The target is phosphatidylglycerophosphatase C from Burkholderiales.

Target sequence: MTDRVIVAFDFDGTITTSDSFRAFMLDAAGATRFALAALRCLPWLIGIAPGWSQRGPTKARFLLAALGAVRREKLEAAAQRFAQTRLLDLLRPEMLVRIREHQALGHEVVLVSASPSVYLRQWAPTVGIETVLASELEWRDGVYTGHLAGRNCWGPEKVARLRAWWGEKAPATLYAYGDSRGDREMAQLANYAWIRGEAPLPPLLPTGGFGATA

Starting minibinder sequence: GLSPEELERLAQRAVRLVRRLMAGGSTSFFDDEDLQELAGDLPFDVAALSDAEKAAVVKRGYQLEQERLQ

The two are predicted to dock like this:
């Protein structure tokens, strides 16, 4: 494992053309419940700019407003349907090719996303991605509480989640693919980093590029 | 309380935010532009609204959105 190459992919904006949580909520709740939930979340939306509210917990409240205290198996069924249907419409084909290129070189691809794991874990295996480091919903006795379990997987938390996941088996080479400010810390950690709109995709070197003299 | 004009103005902004969220295209769910549209340049402090005022805005927003969705 001295040659471990890990490839960390952001999801929204990186692999997808637009936000997947919006698409999921429209699919699962429908237009009317989506619209009413957004209006009910108005107090928390007002609070984001002055710092009284945070985007991650507000998304969790939005899900509660739209779907209620839903049972886990019901939400997972909705997530599976979304992952098999509407989510596919969001995927960027060139990024799927890049994922496959990394996998063909024996690199370990992981998702690192602020989106809820519930639908990411339905989709990721269909493209050979085993590990999803994402925002987790809180459940009590099988029922959604309206809160995140732990932190929103964004910014520095993406790095923390990667480090916790690989433990003592840190990669010899890390690639990071991102789209936004929430990917900057992960990109700074990586040997090869890409942020959409800033540079062409990095070349894929047979040895992972870093320490290519091996 | 909010005047009728202030209530209507904030409710219309809330409905526009909903429209932008539903239309998609953004790679972020609550992007900064949408939040600025909701809260910016109002002549009253939206954050200081009472629970009753917030409920009135939501109720008016519901009415406007129901009309739009039909």
């Amino acid at each position: 494992m001295t040659d471990r190459v890990i490839v960390a992919f952001d999801f929204d904006g990186t692999i997808t053309t637009s936000d997947s949580f919006r698409a999921f909520m429209l699919d699962a709740a429908g237009a009317t419940r989506f619209a009413l939930a957004a209006l009910r979340c108005l107090p928390w939306l007002i609070g984001i700019a002055p710092g009284w509210s945070q985007r991650g917990p507000t998304k969790a409240r939005f899900l509660l407003a739209a779907l209620g205290a839903v049972r886990r198996e019901k939400l997972e069924a909705a997530a599976q349907r979304f992952a098999q249907t509407r989510l596919l419409d969001l995927l960027r084909p060139e990024m799927l090719v890049r994922i496959r290129e990394h996998q063909a070189l024996g690199h370990e691809v992981v998702l690192v996303s602020a989106s809820p794991s519930v639908y990411l874990r339905q989709w990721a295996p269909t493209v050979g991605i085993e590990t999803v480091l994402a925002s987790e919903l809180e459940w009590r006795d099988g029922v959604y509480t309206g809160h995140l379990a732990g932190r929103n997987c964004w910014g520095p938390e993406k790095v923390a989640r990667l480090r916790a996941w690989w433990g003592e088996k840190a990669p010899a080479t890390l690639y990071a693919y991102g789209d936004s400010r929430g990917d900057r810390e992960m990109a700074q950690l990586a040997n090869y980093a890409w942020i959409r709109g800033e540079a062409p995709l990095p070349p894929l070197l047979p040895t992972g590029g870093f320490g290519a003299t091996a | 309380g909010l005047s009728p004009e202030e209530l209507e103005r904030l409710a219309q902004r809330a409905v526009r935010l909903v429209r932008r969220l539903m239309a998609g295209g953004s790679t972020s769910f609550f992007d900064d532009e949408d939040l600025q549209e909701l809260a910016g340049d109002l002549p009253f402090d939206v954050a200081a609204l009472s629970d009753a005022e917030k409920a009135a805005v939501v109720k008016r927003g519901y009415q406007l959105e129901q009309e739009r969705l039909q």

All structures and effects described here come from computational prediction, and none has been measured.

## Step 1: Gly61→Ala

Gly61→Ala, in helix 4 of the binder, is predicted to impair binding. Both glycine and alanine only graze target Leu39, so the added methyl group gains no packing. Elsewhere, binder Leu38 loses target Leu42 and Leu45, and binder Phe29 loses target Lys59. Even a small side chain here may disturb how the binder's helices sit. The starting design remains the parent sequence.

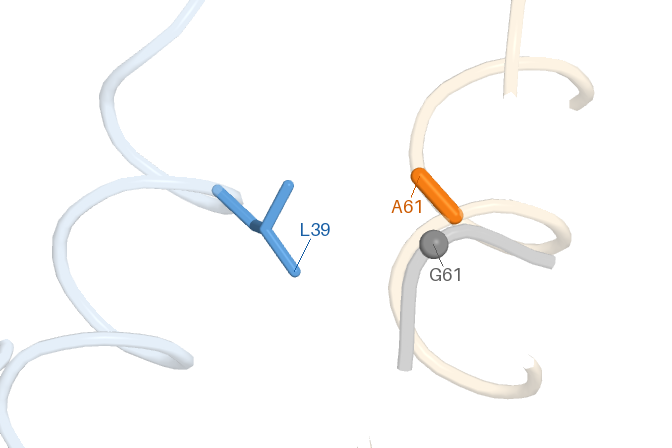
Gly61→Ala beside target Leu39, with the old residue in gray, the new one in orange and target residues in blue. The close-ups each come from a single predicted structure, whose polar contacts are dashed; the text counts only contacts that most of the models share.

## Step 2: Ala14→Arg and Met22→Tyr

In this binder, Ala14→Arg and Met22→Tyr together sharply reduce predicted binding. Both positions lie in helix 1. In the parent sequence, Ala14 rests against target Leu42, while Met22 covers target Ala31, Phe34 and Ala35 and hydrogen-bonds through its backbone to target Arg22. The variant cannot be placed reliably on the target, so its contacts are unknown. A long charged side chain or a rigid ring could each fit this nonpolar surface poorly, but their effects cannot be separated. Neither change is kept.

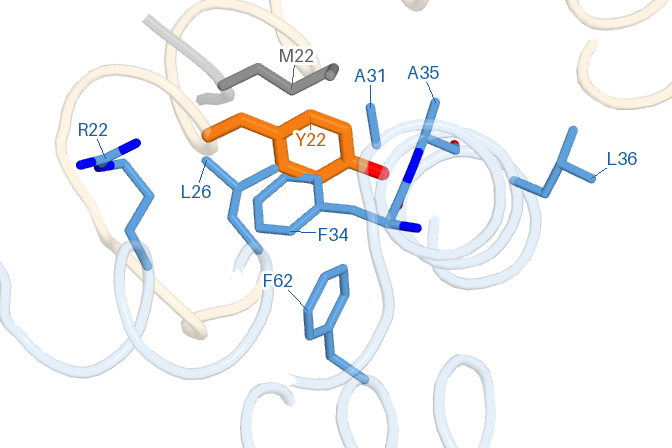
Met22→Tyr overlaid on the parent's pose, with target Arg22, Leu26, Ala31, Phe34, Ala35, Leu36 and Phe62.

## Step 3: Lys54→Leu

As a result of Lys54→Leu, modelled affinity decreases. The lysine, in helix 4, lies against target Pro43, whereas leucine loses that contact and only brushes target Leu39 and Arg40. The reach of lysine's long hydrocarbon stem may matter more here than added hydrophobicity. Lys54 is retained.

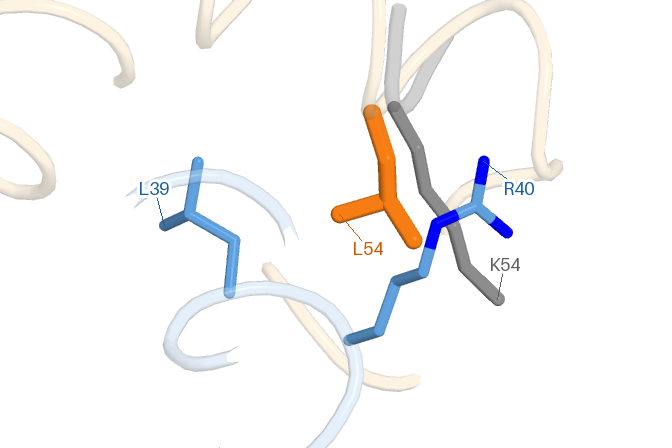
Lys54→Leu near target Leu39 and Arg40, with the parent binder overlaid on the variant's pose.

## Step 4: Asp32→Asn

The Asp32→Asn variant is expected to keep about the same affinity. The loop aspartate forms a salt bridge with target Arg55, and the neutral amide replaces it with a hydrogen bond to the same residue. Some packing is lost, including that of binder Phe30 against target Arg55, at little apparent cost. A negative charge therefore seems dispensable at this position. The parent sequence is unchanged.

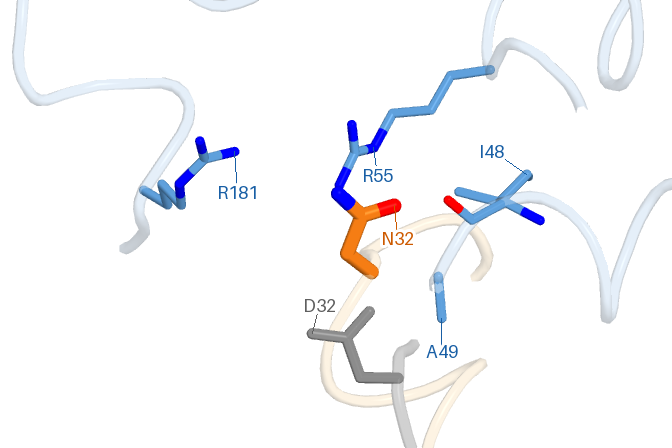
Asp32→Asn with target Ile48, Ala49, Arg55 and Arg181.

## Step 5: Gly25→Tyr

Gly25→Tyr is a predicted loss for binding. The loop glycine lightly touches target Thr17 and Ser18, but tyrosine finds no stable partner. Binder Phe29 also loses target Phe34, and binder Leu38 loses target Leu45. Glycine permits backbone angles that other residues disfavor, which may help position the rest of this loop. The change is dropped.

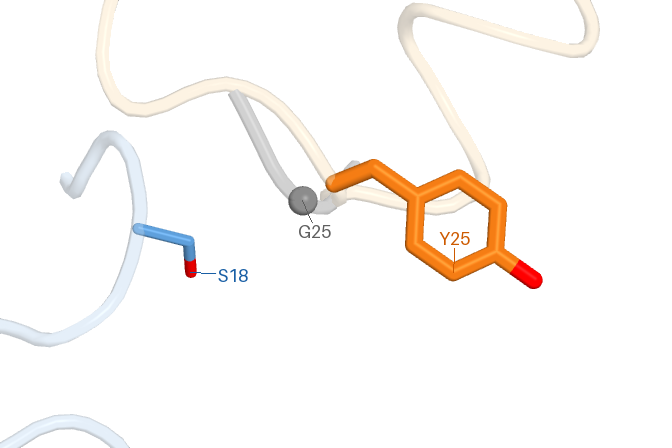
Gly25→Tyr beside target Ser18.

## Step 6: Glu65→Met

Glu65→Met is predicted to improve binding to the target. Both side chains extend from helix 4 to lie against target Ala35, so the partner is the same but the chemistry differs. Methionine plausibly suits this nonpolar patch because it avoids the cost of pulling water away from a carboxylate. In addition, binder Leu10 now meets target Ile46, and the backbone of binder Leu21 hydrogen-bonds to target Arg22. This variant becomes the parent sequence.

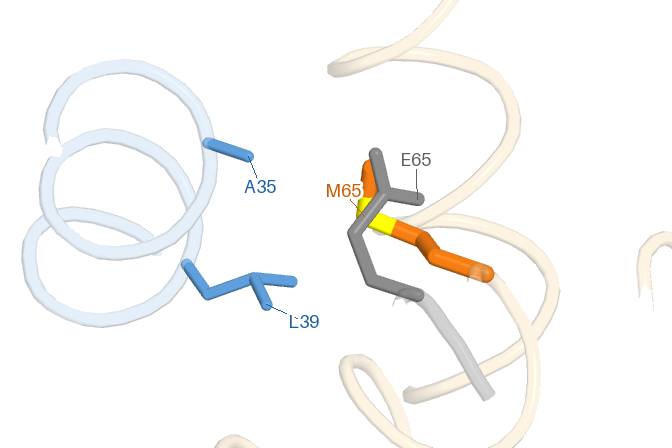
Glu65→Met with target Ala35 and Leu39.

## Step 7: Phe30→Glu

In this binder, Phe30→Glu reduces computed binding. The loop phenylalanine nestles among target Leu45, Ile48, Arg55, Thr58 and Lys59. Glutamate stays against target Arg55 and Lys59, forms a salt bridge with the latter, hydrogen-bonds to target Asn152 and reaches target Ala114 and Trp154. However, it gives up the ring's other partners, and the hydrogen bonds from binder Ser26 to target Asp19 and from binder Thr27 to target Asp179 disappear. The new polar contacts apparently do not repay these losses, and Phe30 stays.

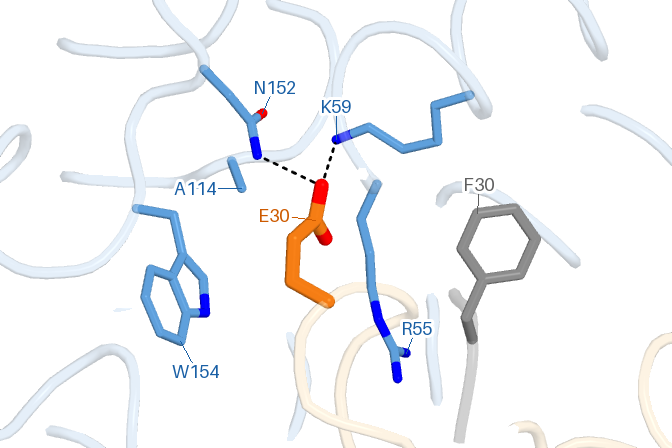
Phe30→Glu with target Arg55, Lys59, Ala114, Asn152 and Trp154, with the parent binder overlaid on the variant's pose.

## Step 8: Phe29→Met and Tyr62→Leu

As a result of Phe29→Met and Tyr62→Leu, predicted affinity increases greatly. In the loop, Met29 preserves the backbone hydrogen bond to target Asp19 and the packing against target Phe21, Arg22 and Phe62, while exchanging target Phe34 and Lys59 for Leu45. In helix 4, Tyr62 only skims target Leu39, and Leu62 is similarly peripheral to target Leu36 and Leu39.

Nearby, binder Phe30 gains target Phe21 and binder Asp31 forms a salt bridge with target Arg55. In helix 1, Leu17 takes over from Ala14 on target Leu42, while binder Leu10 and Leu21 lose some packing. A flexible methionine may let the loop settle better, although neither change can be credited alone. Both are carried into the parent sequence.

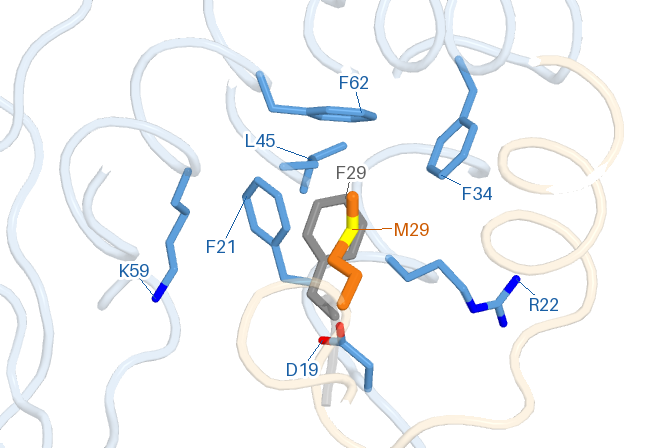
Phe29→Met among target Asp19, Phe21, Arg22, Phe34, Leu45, Lys59 and Phe62.

## Step 9: Leu21→Gln

The Leu21→Gln variant loses much of its modelled affinity. The leucine, in helix 1, is loosely surrounded by target Arg22, Phe34, Ala38 and Leu45. Glutamine hydrogen-bonds to target Arg22 and lies against target Phe34, but the binder shifts. Binder Leu17 leaves target Leu42, and the backbone hydrogen bonds from binder Met22 to target Arg22 and from binder Ser26 to target Asp19 break. The amide seems to find partners in this mostly nonpolar hollow at the expense of the overall fit. The change is not kept.

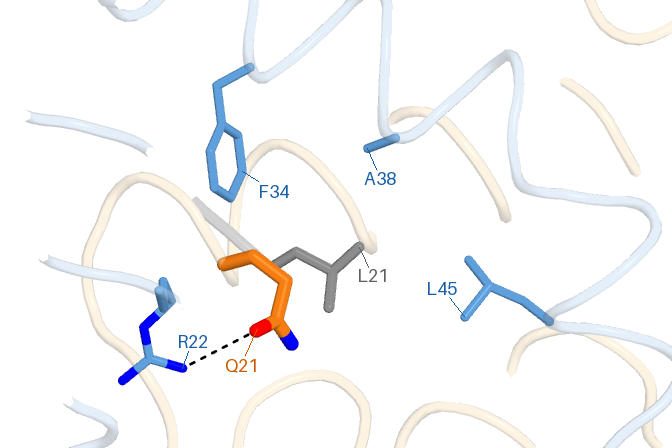
Leu21→Gln with target Arg22, Phe34, Ala38 and Leu45.

## Step 10: Gln66→Asn

Gln66→Asn is roughly binding-neutral in the prediction. The glutamine, in helix 4, just reaches target Thr32, and the shorter asparagine makes no lasting contact. Binder Ala47 also loses target Trp52. Both contacts appear to contribute little, and the parent sequence stands.

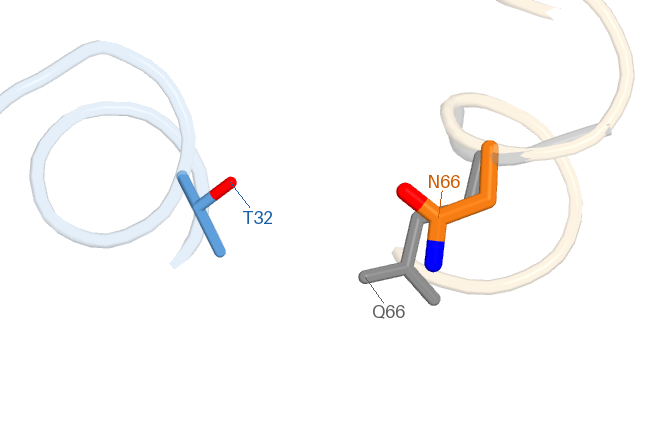
Gln66→Asn near target Thr32.

## Step 11: Glu6→Asn and Met29→Phe

Glu6→Asn and Met29→Phe together are expected to impair binding. Position 6, in helix 1, has no persistent target contact with either side chain. Restoring Phe29 in the loop recovers target Phe34 and Lys59 but gives up Leu45, and neighboring binder Phe30 loses its packing against target Phe21 and Arg55. Because Leu62 is still present, this suggests that Met29 contributes to the gain in step 8, though an effect of Asn6 cannot be excluded. Neither change is adopted.

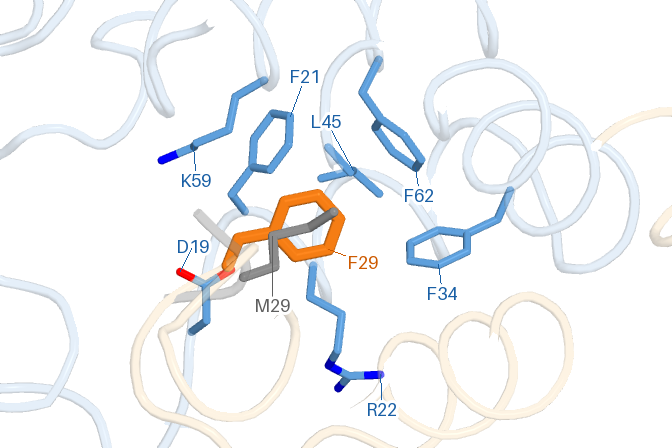
Met29→Phe among target Asp19, Phe21, Arg22, Phe34, Leu45, Lys59 and Phe62.

## Step 12: Leu21→Gln and Thr27→Lys

In this binder, Leu21→Gln and Thr27→Lys strongly reduce predicted binding. Gln21 again hydrogen-bonds to target Arg22. In the loop, Thr27 touches target Gly13 and hydrogen-bonds to target Asp179, whereas lysine forms a salt bridge with that aspartate and a backbone hydrogen bond with target Asp19. The binder shifts and loses the same Leu17, Met22 and Ser26 contacts as in step 9. Gln21 alone causes a large predicted loss, so lysine evidently fails to rescue it, but its own effect is unknown. Both changes are discarded.

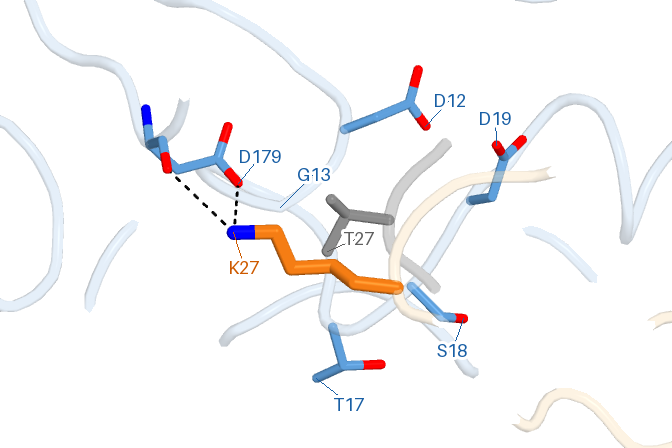
Thr27→Lys with target Asp12, Gly13, Thr17, Ser18, Asp19 and Asp179.

## Step 13: Leu17→Asp

As a result of Leu17→Asp, computed affinity falls steeply. The leucine, in helix 1, sits against target Leu42, which aspartate scarcely reaches. Binder Met22 loses its backbone hydrogen bond to target Arg22, and binder Gln36 loses target Leu45 and Ala49. Placing a charge beside a hydrophobic side chain is probably costly, and new salt bridges from binder Asp32 to target Arg55 and Arg181 do not compensate. Leu17 is retained.

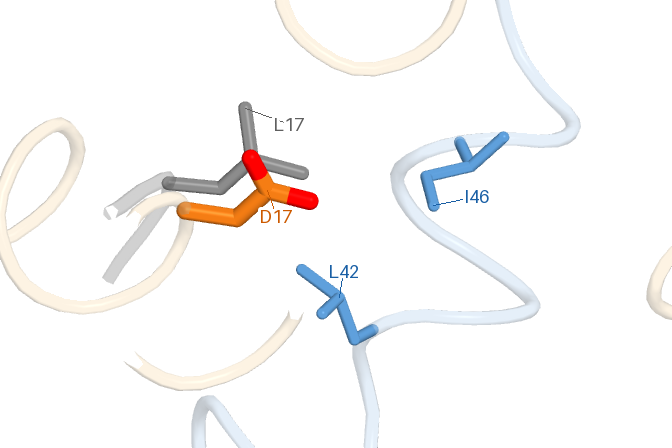
Leu17→Asp with target Leu42 and Ile46.

## Step 14: Leu21→Ala

The Leu21→Ala variant suffers a large loss of predicted affinity. Alanine contacts target Phe34 but lacks leucine's light contacts with target Arg22, Ala38 and Leu45. Binder Leu17, Met22 and Phe30 each lose some packing, despite gains at binder Ala14 and Met29. Taken with the glutamine result, this suggests that position 21 needs both bulk and nonpolar character, even though leucine's individual contacts look slight. The change is dropped.

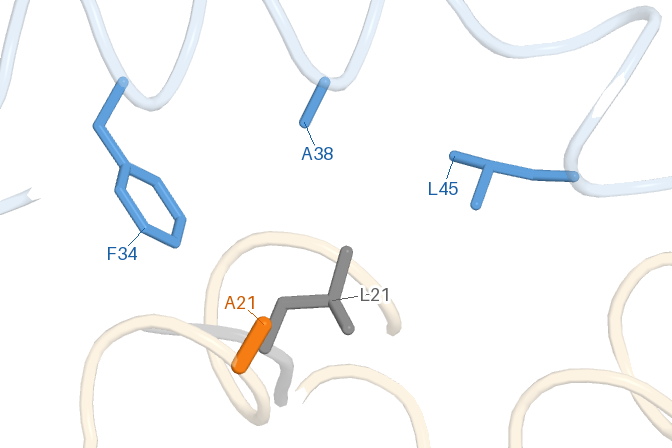
Leu21→Ala with target Phe34, Ala38 and Leu45.

## Step 15: Arg9→Glu

Arg9→Glu is a modelled loss for binding. Neither side chain at this helix 1 position engages the target steadily. Packing rearranges elsewhere, with losses at binder Leu17 and Phe30 and gains at binder Ala14, Leu21 and Met29, but the contacts do not explain why the charge reversal matters. Arg9 stays.

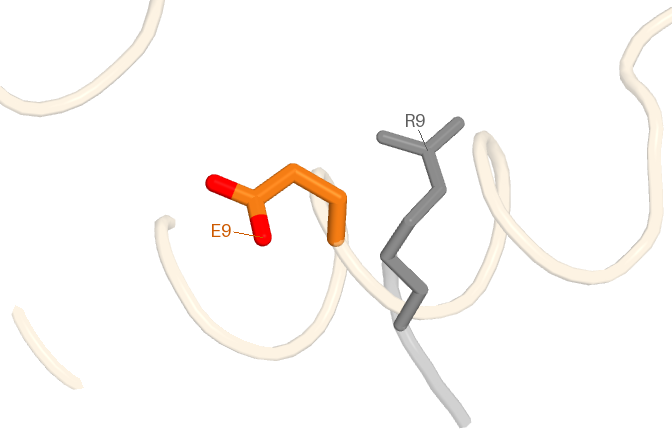
Arg9→Glu on the binder, with no target residue near enough to be drawn.

## Step 16: Met22→Ala

Met22→Ala is predicted to impair binding severely. From helix 1, methionine spans target Ala31, Phe34 and Ala35, whereas alanine reaches only Phe34. The backbone hydrogen bond to target Arg22 is also lost, as is that from binder Phe30 to target Arg55. A long nonpolar side chain seems necessary to cover this part of the target helix. The parent sequence keeps Met22.

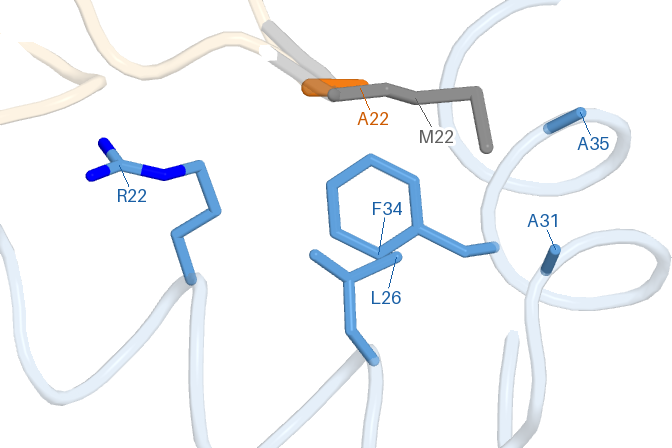
Met22→Ala with target Arg22, Leu26, Ala31, Phe34 and Ala35.

## Step 17: Gly61→Leu

In this binder, Gly61→Leu greatly reduces expected binding. Leucine presses from helix 4 against target Leu39, which glycine only grazes. The binder shifts, however, and its Val18 loses target Ala38 and Leu39 while its Leu17 loses target Leu42. Together with the alanine result in step 1, this suggests that there is little room here and that a side chain displaces more useful contacts. The change is not kept.

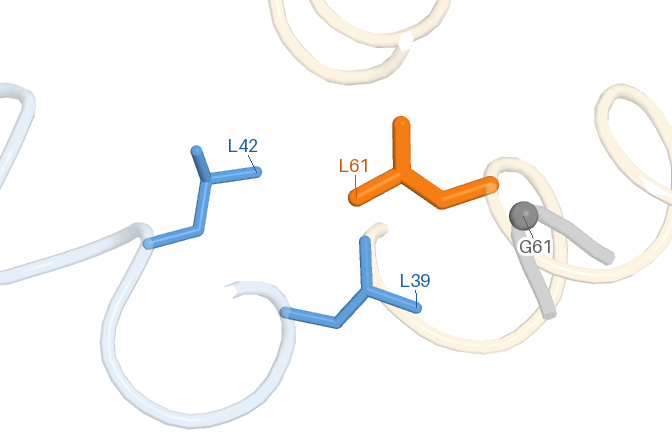
Gly61→Leu with target Leu39 and Leu42.

## Final design and target preferences

The best design carries Phe29→Met, Tyr62→Leu and Glu65→Met, and is predicted to bind far better than the starting design, with a confidently modelled interface.

Final sequence: GLSPEELERLAQRAVRLVRRLMAGGSTSMFDDEDLQELAGDLPFDVAALSDAEKAAVVKRGLQLMQERLQ

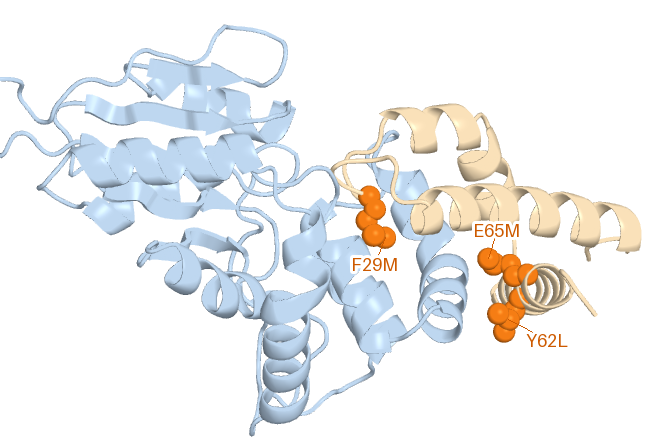
The final complex, with the target in pale blue, the binder in pale orange and the side chains that differ from the start as orange spheres.

The predictions favor a nonpolar face on binder helix 1, where Leu17, Val18, Leu21 and Met22 cover the target surface from Ala31 to Leu45. In the binder loop, they favor an aromatic ring at position 30 and probably a flexible methionine at 29, both next to target Phe21 and Leu45. Polar contacts accompany this packing: the backbones of binder Ser26 and Met29 bond to target Asp19, binder Thr27 to target Asp179, and binder Asp31 pairs with target Arg55. In helix 4, methionine is preferred to glutamate at position 65, against target Ala35. Binder positions 32 and 66 tolerate asparagine.

The predictions disfavor a negative charge at binder position 17 or 30, a polar amide at 21, and truncation to alanine at 21 or 22. They also favor keeping Gly25, Gly61, Lys54 and, for unclear reasons, Arg9. In these models, new hydrogen bonds and salt bridges do not make up for disrupted hydrophobic packing.